User: The target is a bacterial DUF370 domain-containing protein, or possibly one domain of it.

Its sequence is: MYLHLGQGVVVPYRDVLALFDLDNTSASHLTRRFLERAEQAGQVVNVAEDLPKSFVLCRPAGGEATVYLSQLSTATLLRRAESNSFE

The starting binder, a 94-residue minibinder, is: QNNLLKYKKITVDVDDDDDDKDIKLKGLDDEIDDDDKKYFRMIIKFIDYGFDSMKVYVNIKKLKELLKFLVDFLGNDDDDYKYKGKIIIILFLQ

Predicted structure:
Amino acid sequence: MYLHLGQGVVVPYRDVLALFDLDNTSASHLTRRFLERAEQAGQVVNVAEDLPKSFVLCRPAGGEATVYLSQLSTATLLRRAESNSFE
Amino acid sequence: QNNLLKYKKITVDVDDDDDDKDIKLKGLDDEIDDDDKKYFRMIIKFIDYGFDSMKVYVNIKKLKELLKFLVDFLGNDDDDYKYKGKIIIILFLQ
């Protein structure tokens, strides 16, 4: 089972630690610092160049944690996952 | 049947003026193992301090890994946020 993050990017559900919904561009200073530190450590994947609506925290088995910046909201991500579950 | 993903929406009330040491976990007794509840309580504190007013979806099978990441990320930085309000948590129940 894979979570689709947009632009053909997918991650296995078992690698997902959490999904964070970005309500607007005015994230707290701690959220901005988190993303800046992750970017400086090379841990961020920009799924698209557009303003992100969510970030998805992943840790693959035997690998390092990765933060995916997605233009899809967490509601959209989960709705796509539910649609796949009904087949 | 394809991989079924179940969700449970949880609203967690946290009040920084309360005497309560632990965040109340109403409705989570069957969803989160007793041994893992300590990780979940700490995760909620980190989410509230760092990601206030944000909706967060948590993989309940990865609570220890998530907590370790949040501790490493947030460090011992400035704590000038007051914790007031509700956090909407949606649990992956599979």

What is the site like?

Reply: It combines a target strand, running from Leu17 to Asp21, with neighboring helices that bear nonpolar residues such as Phe34 and Leu78 and charged ones such as Arg37 and Glu82. Every structure and outcome here is computed, and none is confirmed by experiment. Each round is compared with the incumbent, the best design so far.

User: The first swap is binder Lys62 to Glu. The lysine rests against target Leu17. What happens?

Reply: Computed binding goes down sharply, and the binder cannot be placed reliably. Lysine's long carbon chain may cover the leucine in a way that shorter, negatively charged glutamate cannot.

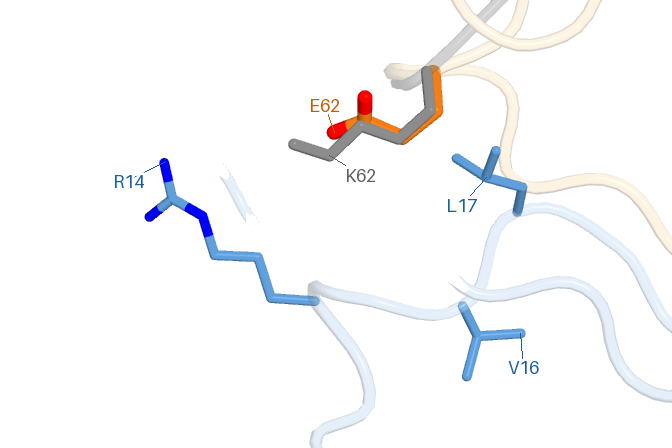
Lys62 to Glu near target Arg14, Val16 and Leu17, with the old side chain gray, the new one orange and target residues blue. These views use one predicted model apiece and draw its polar contacts as dashes; the text follows the consensus of the predictions, so the two can differ.

User: What about binder Asp33 to Ser, in a loop with no lasting target contact?

Reply: The rank is essentially unchanged. Serine also stays clear of the target, which probably explains the indifference. The starting design remains the incumbent.

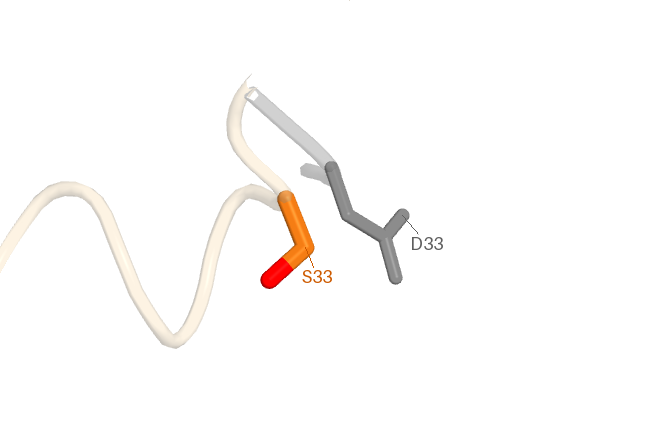
Asp33 to Ser, with no target residue close enough to draw.

User: Binder Phe51, in a loop, nestles against target Phe20, Thr31, Phe34 and Phe55. How does Phe51 to Lys fare?

Reply: It ranks far lower, with no trustworthy binding arrangement. Burying a charge among three aromatic rings is probably too costly.

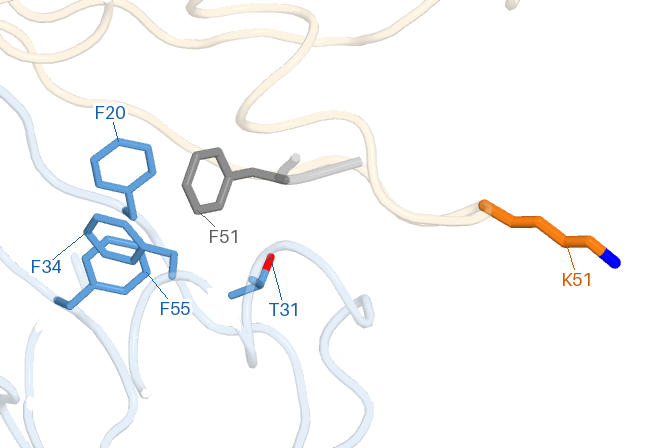
Lys51 laid onto the earlier pose in place of Phe51, beside target Phe20, Thr31, Phe34 and Phe55.

User: And Phe51 to Met, in that same pocket?

Reply: Computed binding holds about level, so the incumbent stays. Methionine loses target Thr31 but keeps all three phenylalanines, suggesting that the pocket needs nonpolar bulk more than a ring.

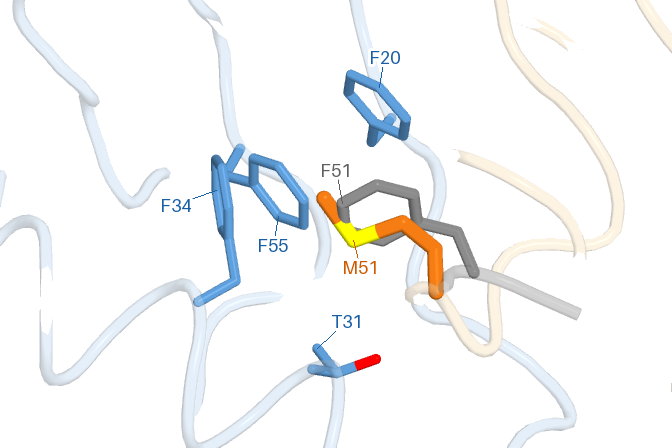
Phe51 to Met among target Phe20, Thr31, Phe34 and Phe55.

User: Next are binder Val58 to Thr and Leu74 to Ile together. The valine grazes target Leu17, and the leucine grazes target Arg37.

Reply: The pair is computed to be strongly unfavorable, and the binder's placement becomes uncertain. Such light contacts do not explain the drop, and this round cannot separate the swaps.

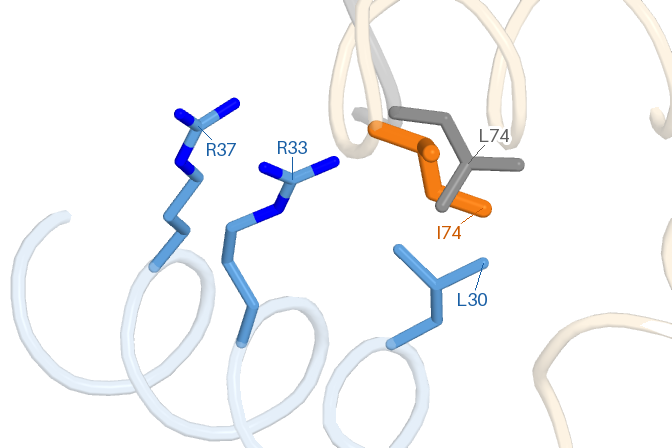
Leu74 to Ile near target Leu30, Arg33 and Arg37.

User: Binder Lys55 sits in a strand, its backbone hydrogen-bonded to that of target Asp21. What does Lys55 to Ile do?

Reply: Computed binding goes up greatly, making this the new incumbent. Isoleucine only brushes target Leu19, Phe20 and Asp21, but the pose shifts. Binder Tyr39 gains target Leu78 and Ala81, and binder Phe46 gains target Leu30, while binder Phe51 leaves target Phe20 and Thr31. Isoleucine suits strands, so it may help by reshaping how the binder sits.

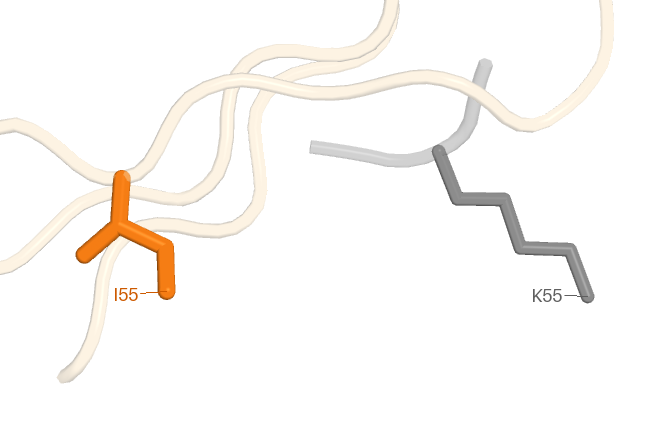
Lys55 to Ile, with the old binder laid onto the new pose and no target residue close enough to draw.

User: With Ile55 carried forward, what about binder Phe69 to Val? This helix residue lies against target Phe34, Leu57 and Ala65.

Reply: That design ranks much lower. Valine reaches the same three residues, but the binder moves and loses the new contacts of its Tyr39 and Phe46. The local contacts alone do not explain this.

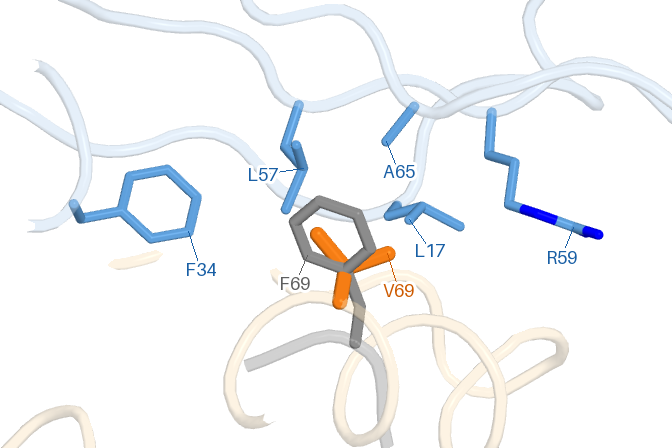
Phe69 to Val beside target Leu17, Phe34, Leu57, Arg59 and Ala65.

User: Suppose Phe69 to Val, at that same patch, comes with binder Asn76 to Lys. The asparagine skims target Arg37.

Reply: The combination ranks higher and becomes the incumbent, carrying Ile55, Val69 and Lys76. Valine keeps the same three partners, lysine still only skims Arg37, and binder Leu74 gains target Arg33. Comparison with the previous round shows that Lys76 makes the difference when Val69 is present, perhaps by rearranging its loop. Its effect alone is unknown.

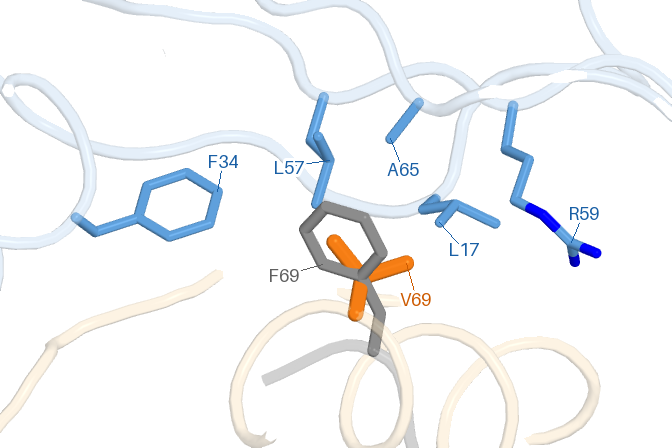
Phe69 to Val in the paired design, beside target Leu17, Phe34, Leu57, Arg59 and Ala65.

User: In that loop, the backbone of binder Gly75 hydrogen-bonds to target Arg37. What comes of Gly75 to Ala?

Reply: Computed binding goes down steeply. Alanine makes no lasting target contact, and in the altered pose binder Tyr39 and Phe46 lose their nonpolar partners. The loop may need a backbone shape that glycine adopts most easily.

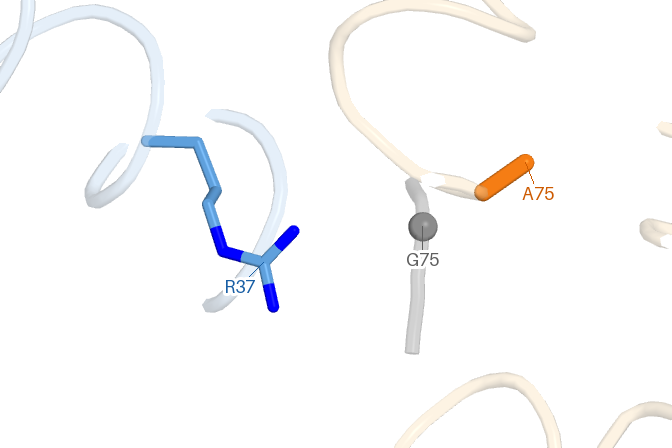
Gly75 to Ala near target Arg37.

User: Now take binder Asp19 to Gly with Tyr39 to Met. The aspartate has no regular target partner. The tyrosine lies against target Tyr13, Leu78 and Ala81, and its backbone hydrogen-bonds to target Glu82.

Reply: Together they rank far lower. Neither new residue holds on to the target, and the binder shifts, losing its Phe46 and Asp52 contacts with target Leu30. Losing the tyrosine is the likelier cause, though the pair cannot establish that.

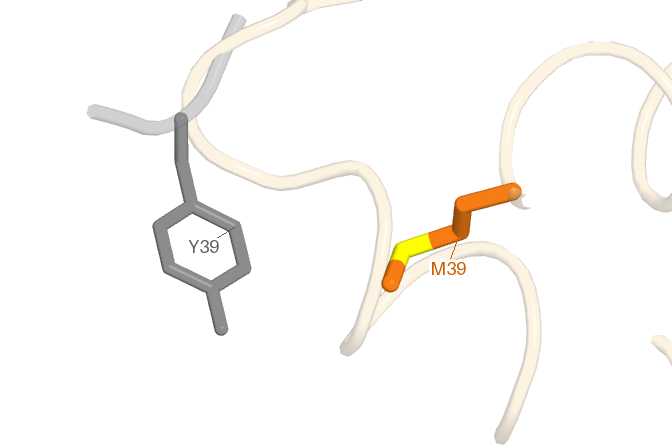
Tyr39 to Met in the Gly19 design, with the old binder laid onto the new pose and no target residue close enough to draw.

User: What if Tyr39 to Met, at that same patch, is paired with binder Gln1 to Asn, a terminal position without steady target contact?

Reply: This pair is computed to be very unfavorable too. Both new residues stay off the target, and the pose changes. The shared methionine is the natural suspect.

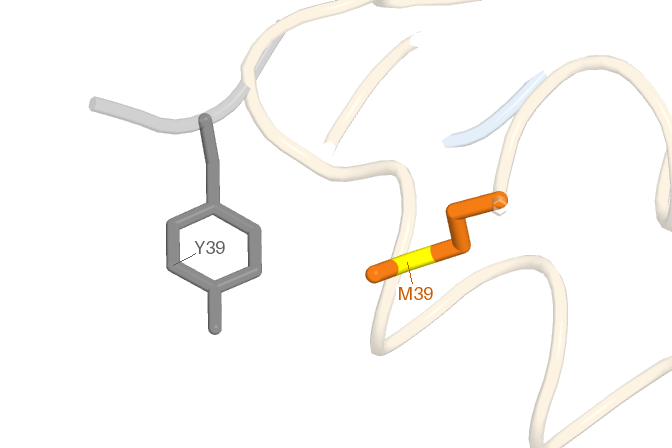
Tyr39 to Met in the Asn1 design, with the old binder laid onto the new pose and no target residue close enough to draw.

User: How about binder Val58 to Thr alone? In the incumbent, this strand residue lightly touches target Leu17 and Ala18.

Reply: It ranks much lower. Threonine still grazes Leu17, but the binder repositions and its Tyr39 and Phe46 contacts go. Replacing a methyl with a hydroxyl may disturb nonpolar packing around the strand. That could also account for the earlier pair containing Thr58, though it says nothing about Ile74.

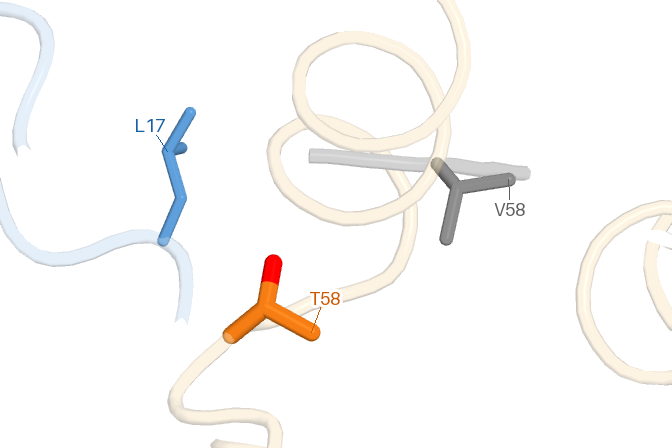
Val58 to Thr near target Leu17, with the old binder laid onto the new pose.

User: Returning to binder Gly75 and its backbone bond to target Arg37, what does Gly75 to Leu give?

Reply: Computed binding goes down by a wide margin. The bond disappears, leucine merely brushes target Arg33, and the pose shifts. Small and large side chains both lose this bond, which supports a need for glycine's backbone freedom.

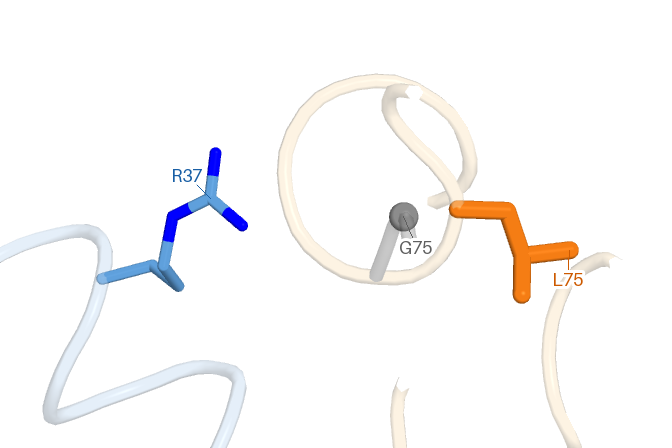
Gly75 to Leu near target Arg37.

User: Binder Glu65, on the helix, rests on target Leu17 and forms a salt bridge with target Arg59. What about Glu65 to Ser?

Reply: The swap is computed to be strongly unfavorable. Serine makes only glancing contact with either residue, and the binder moves. It probably lacks both the reach to cover the leucine and the charge to hold the arginine.

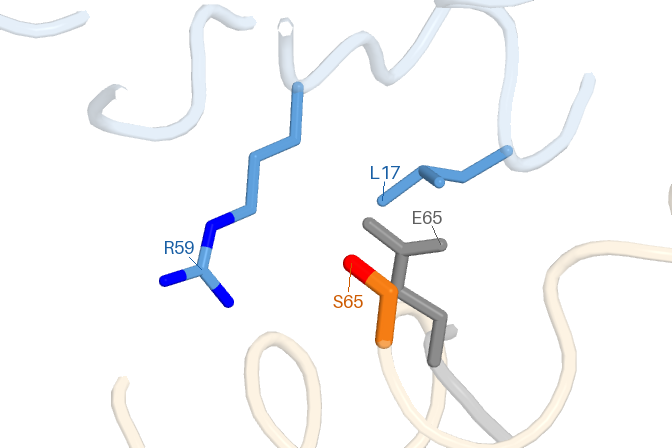
Glu65 to Ser beside target Leu17 and Arg59.

User: Binder Tyr49, in a loop, leans on target Leu30. How does Tyr49 to Leu compare?

Reply: It ranks far below the incumbent. Leucine hardly reaches Leu30, and as the pose changes, binder Phe46 loses that residue too. A broad ring may cover this spot better than a branched chain.

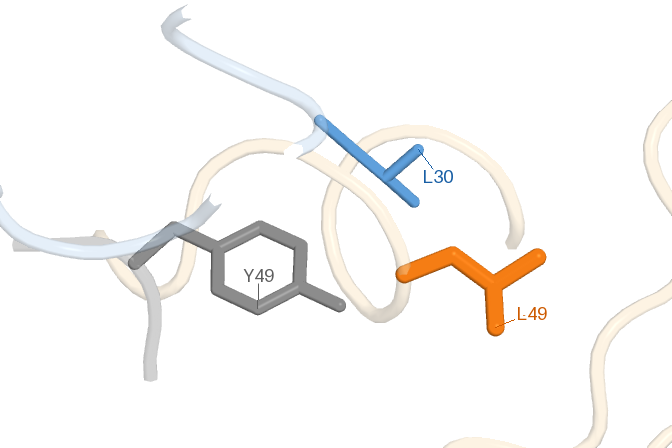
Tyr49 to Leu near target Leu30, with the old binder laid onto the new pose.

User: Consider binder Tyr39 to Met with Phe73 to Thr. The tyrosine contacts target Tyr13, Leu78, Ala81 and Glu82. The phenylalanine meets target Phe34, Arg37 and Ala38, with a backbone hydrogen bond to Arg37.

Reply: Computed binding goes down heavily. In the shifted pose, methionine is off the target and threonine keeps only Phe34. Since every Met39 design so far ranks much lower, Thr73 need not be responsible.

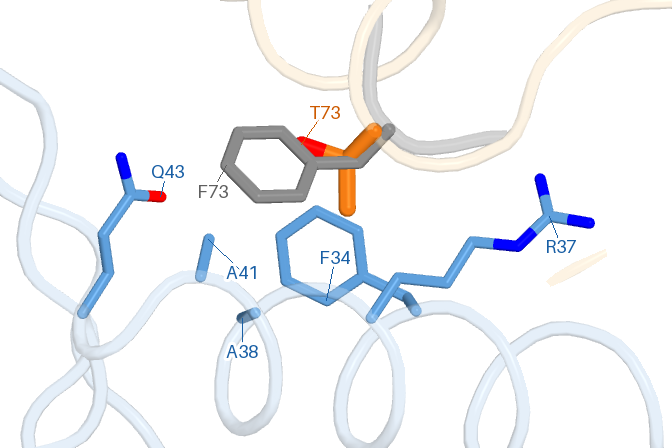
Phe73 to Thr near target Phe34, Arg37, Ala38, Ala41 and Gln43.

User: And Phe73 to Thr, from those same contacts, with binder Tyr81 to Lys? That tyrosine has no lasting target contact in the incumbent.

Reply: The rank scarcely moves, and the incumbent stays. Threonine keeps target Phe34 and Arg37, including the backbone bond, while lysine stays clear. Contacts with target Ala38 and Ala65 are lost, the latter by binder Val69. The ring at binder position 73 seems dispensable, at least alongside Lys81.

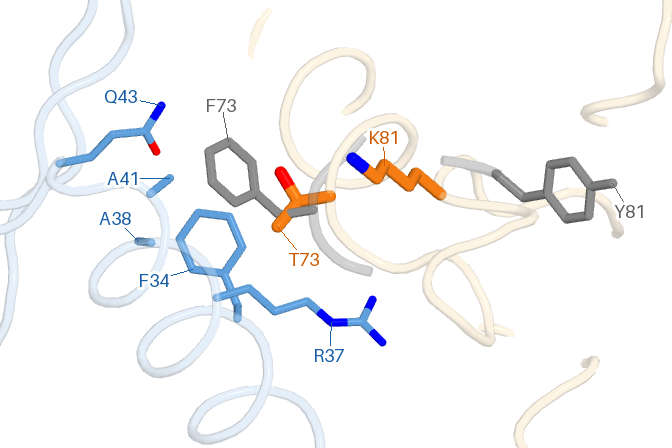
Phe73 to Thr and Tyr81 to Lys, with target Phe34, Arg37, Ala38, Ala41 and Gln43.

User: What does binder Tyr39 to Met do alone, starting from its contacts with target Tyr13, Leu78, Ala81 and Glu82?

Reply: It ranks far lower. Methionine keeps none of them, the pose shifts, and binder Phe46 and Asp52 release target Leu30. This swap alone is enough to cause a drop like those of all three pairs containing it. The tyrosine ring probably anchors this side of the interface.

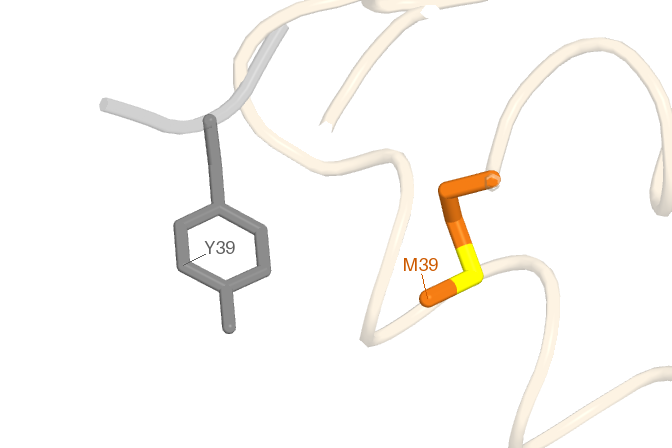
Tyr39 to Met alone, with the old binder laid onto the new pose and no target residue close enough to draw.

User: Which design is best overall?

Reply: It is the incumbent from round eight, with Lys55 to Ile, Phe69 to Val and Asn76 to Lys. It ranks far higher than the start, and its interface is predicted with confidence.

Its sequence is: QNNLLKYKKITVDVDDDDDDKDIKLKGLDDEIDDDDKKYFRMIIKFIDYGFDSMIVYVNIKKLKELLKVLVDFLGKDDDDYKYKGKIIIILFLQ

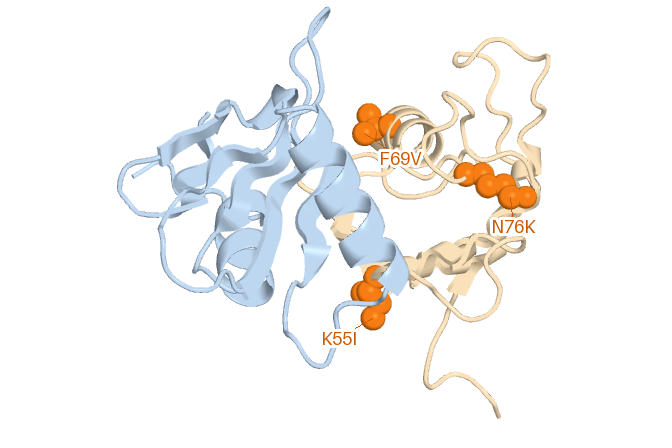
The whole final complex, with the target pale blue, the binder pale orange and side chains that differ from the start as orange spheres.

User: So what does this target want from a binder?

Reply: The predictions favor a strand paired with the target's strand, as binder Tyr57 pairs with target Leu19, with nonpolar, branched Ile55 and Val58 nearby. They favor tyrosine at binder position 39, against target Tyr13, Leu78 and Ala81, and at position 49, against target Leu30. On the binder's helix, long-chained Lys62 and Glu65 cover target Leu17, and the glutamate's charge meets target Arg59.

Binder Val69, Leu70, Phe73 and Leu74 surround target Phe34. Threonine is tolerated at position 73 alongside Lys81, and Val69 is favored only together with Lys76. Binder position 75 calls for glycine, whose backbone bonds to target Arg37.

The predictions argue against reversing the charge of binder Lys62, shortening Glu65, making Val58 polar, adding a side chain at Gly75, or replacing Tyr39 with methionine or Tyr49 with leucine. In the starting pose, binder position 51 accepts nonpolar methionine but not charged lysine. Even small swaps can move the whole binder, so the predictions favor those that preserve its hold on both target Leu30 and the Leu78 patch.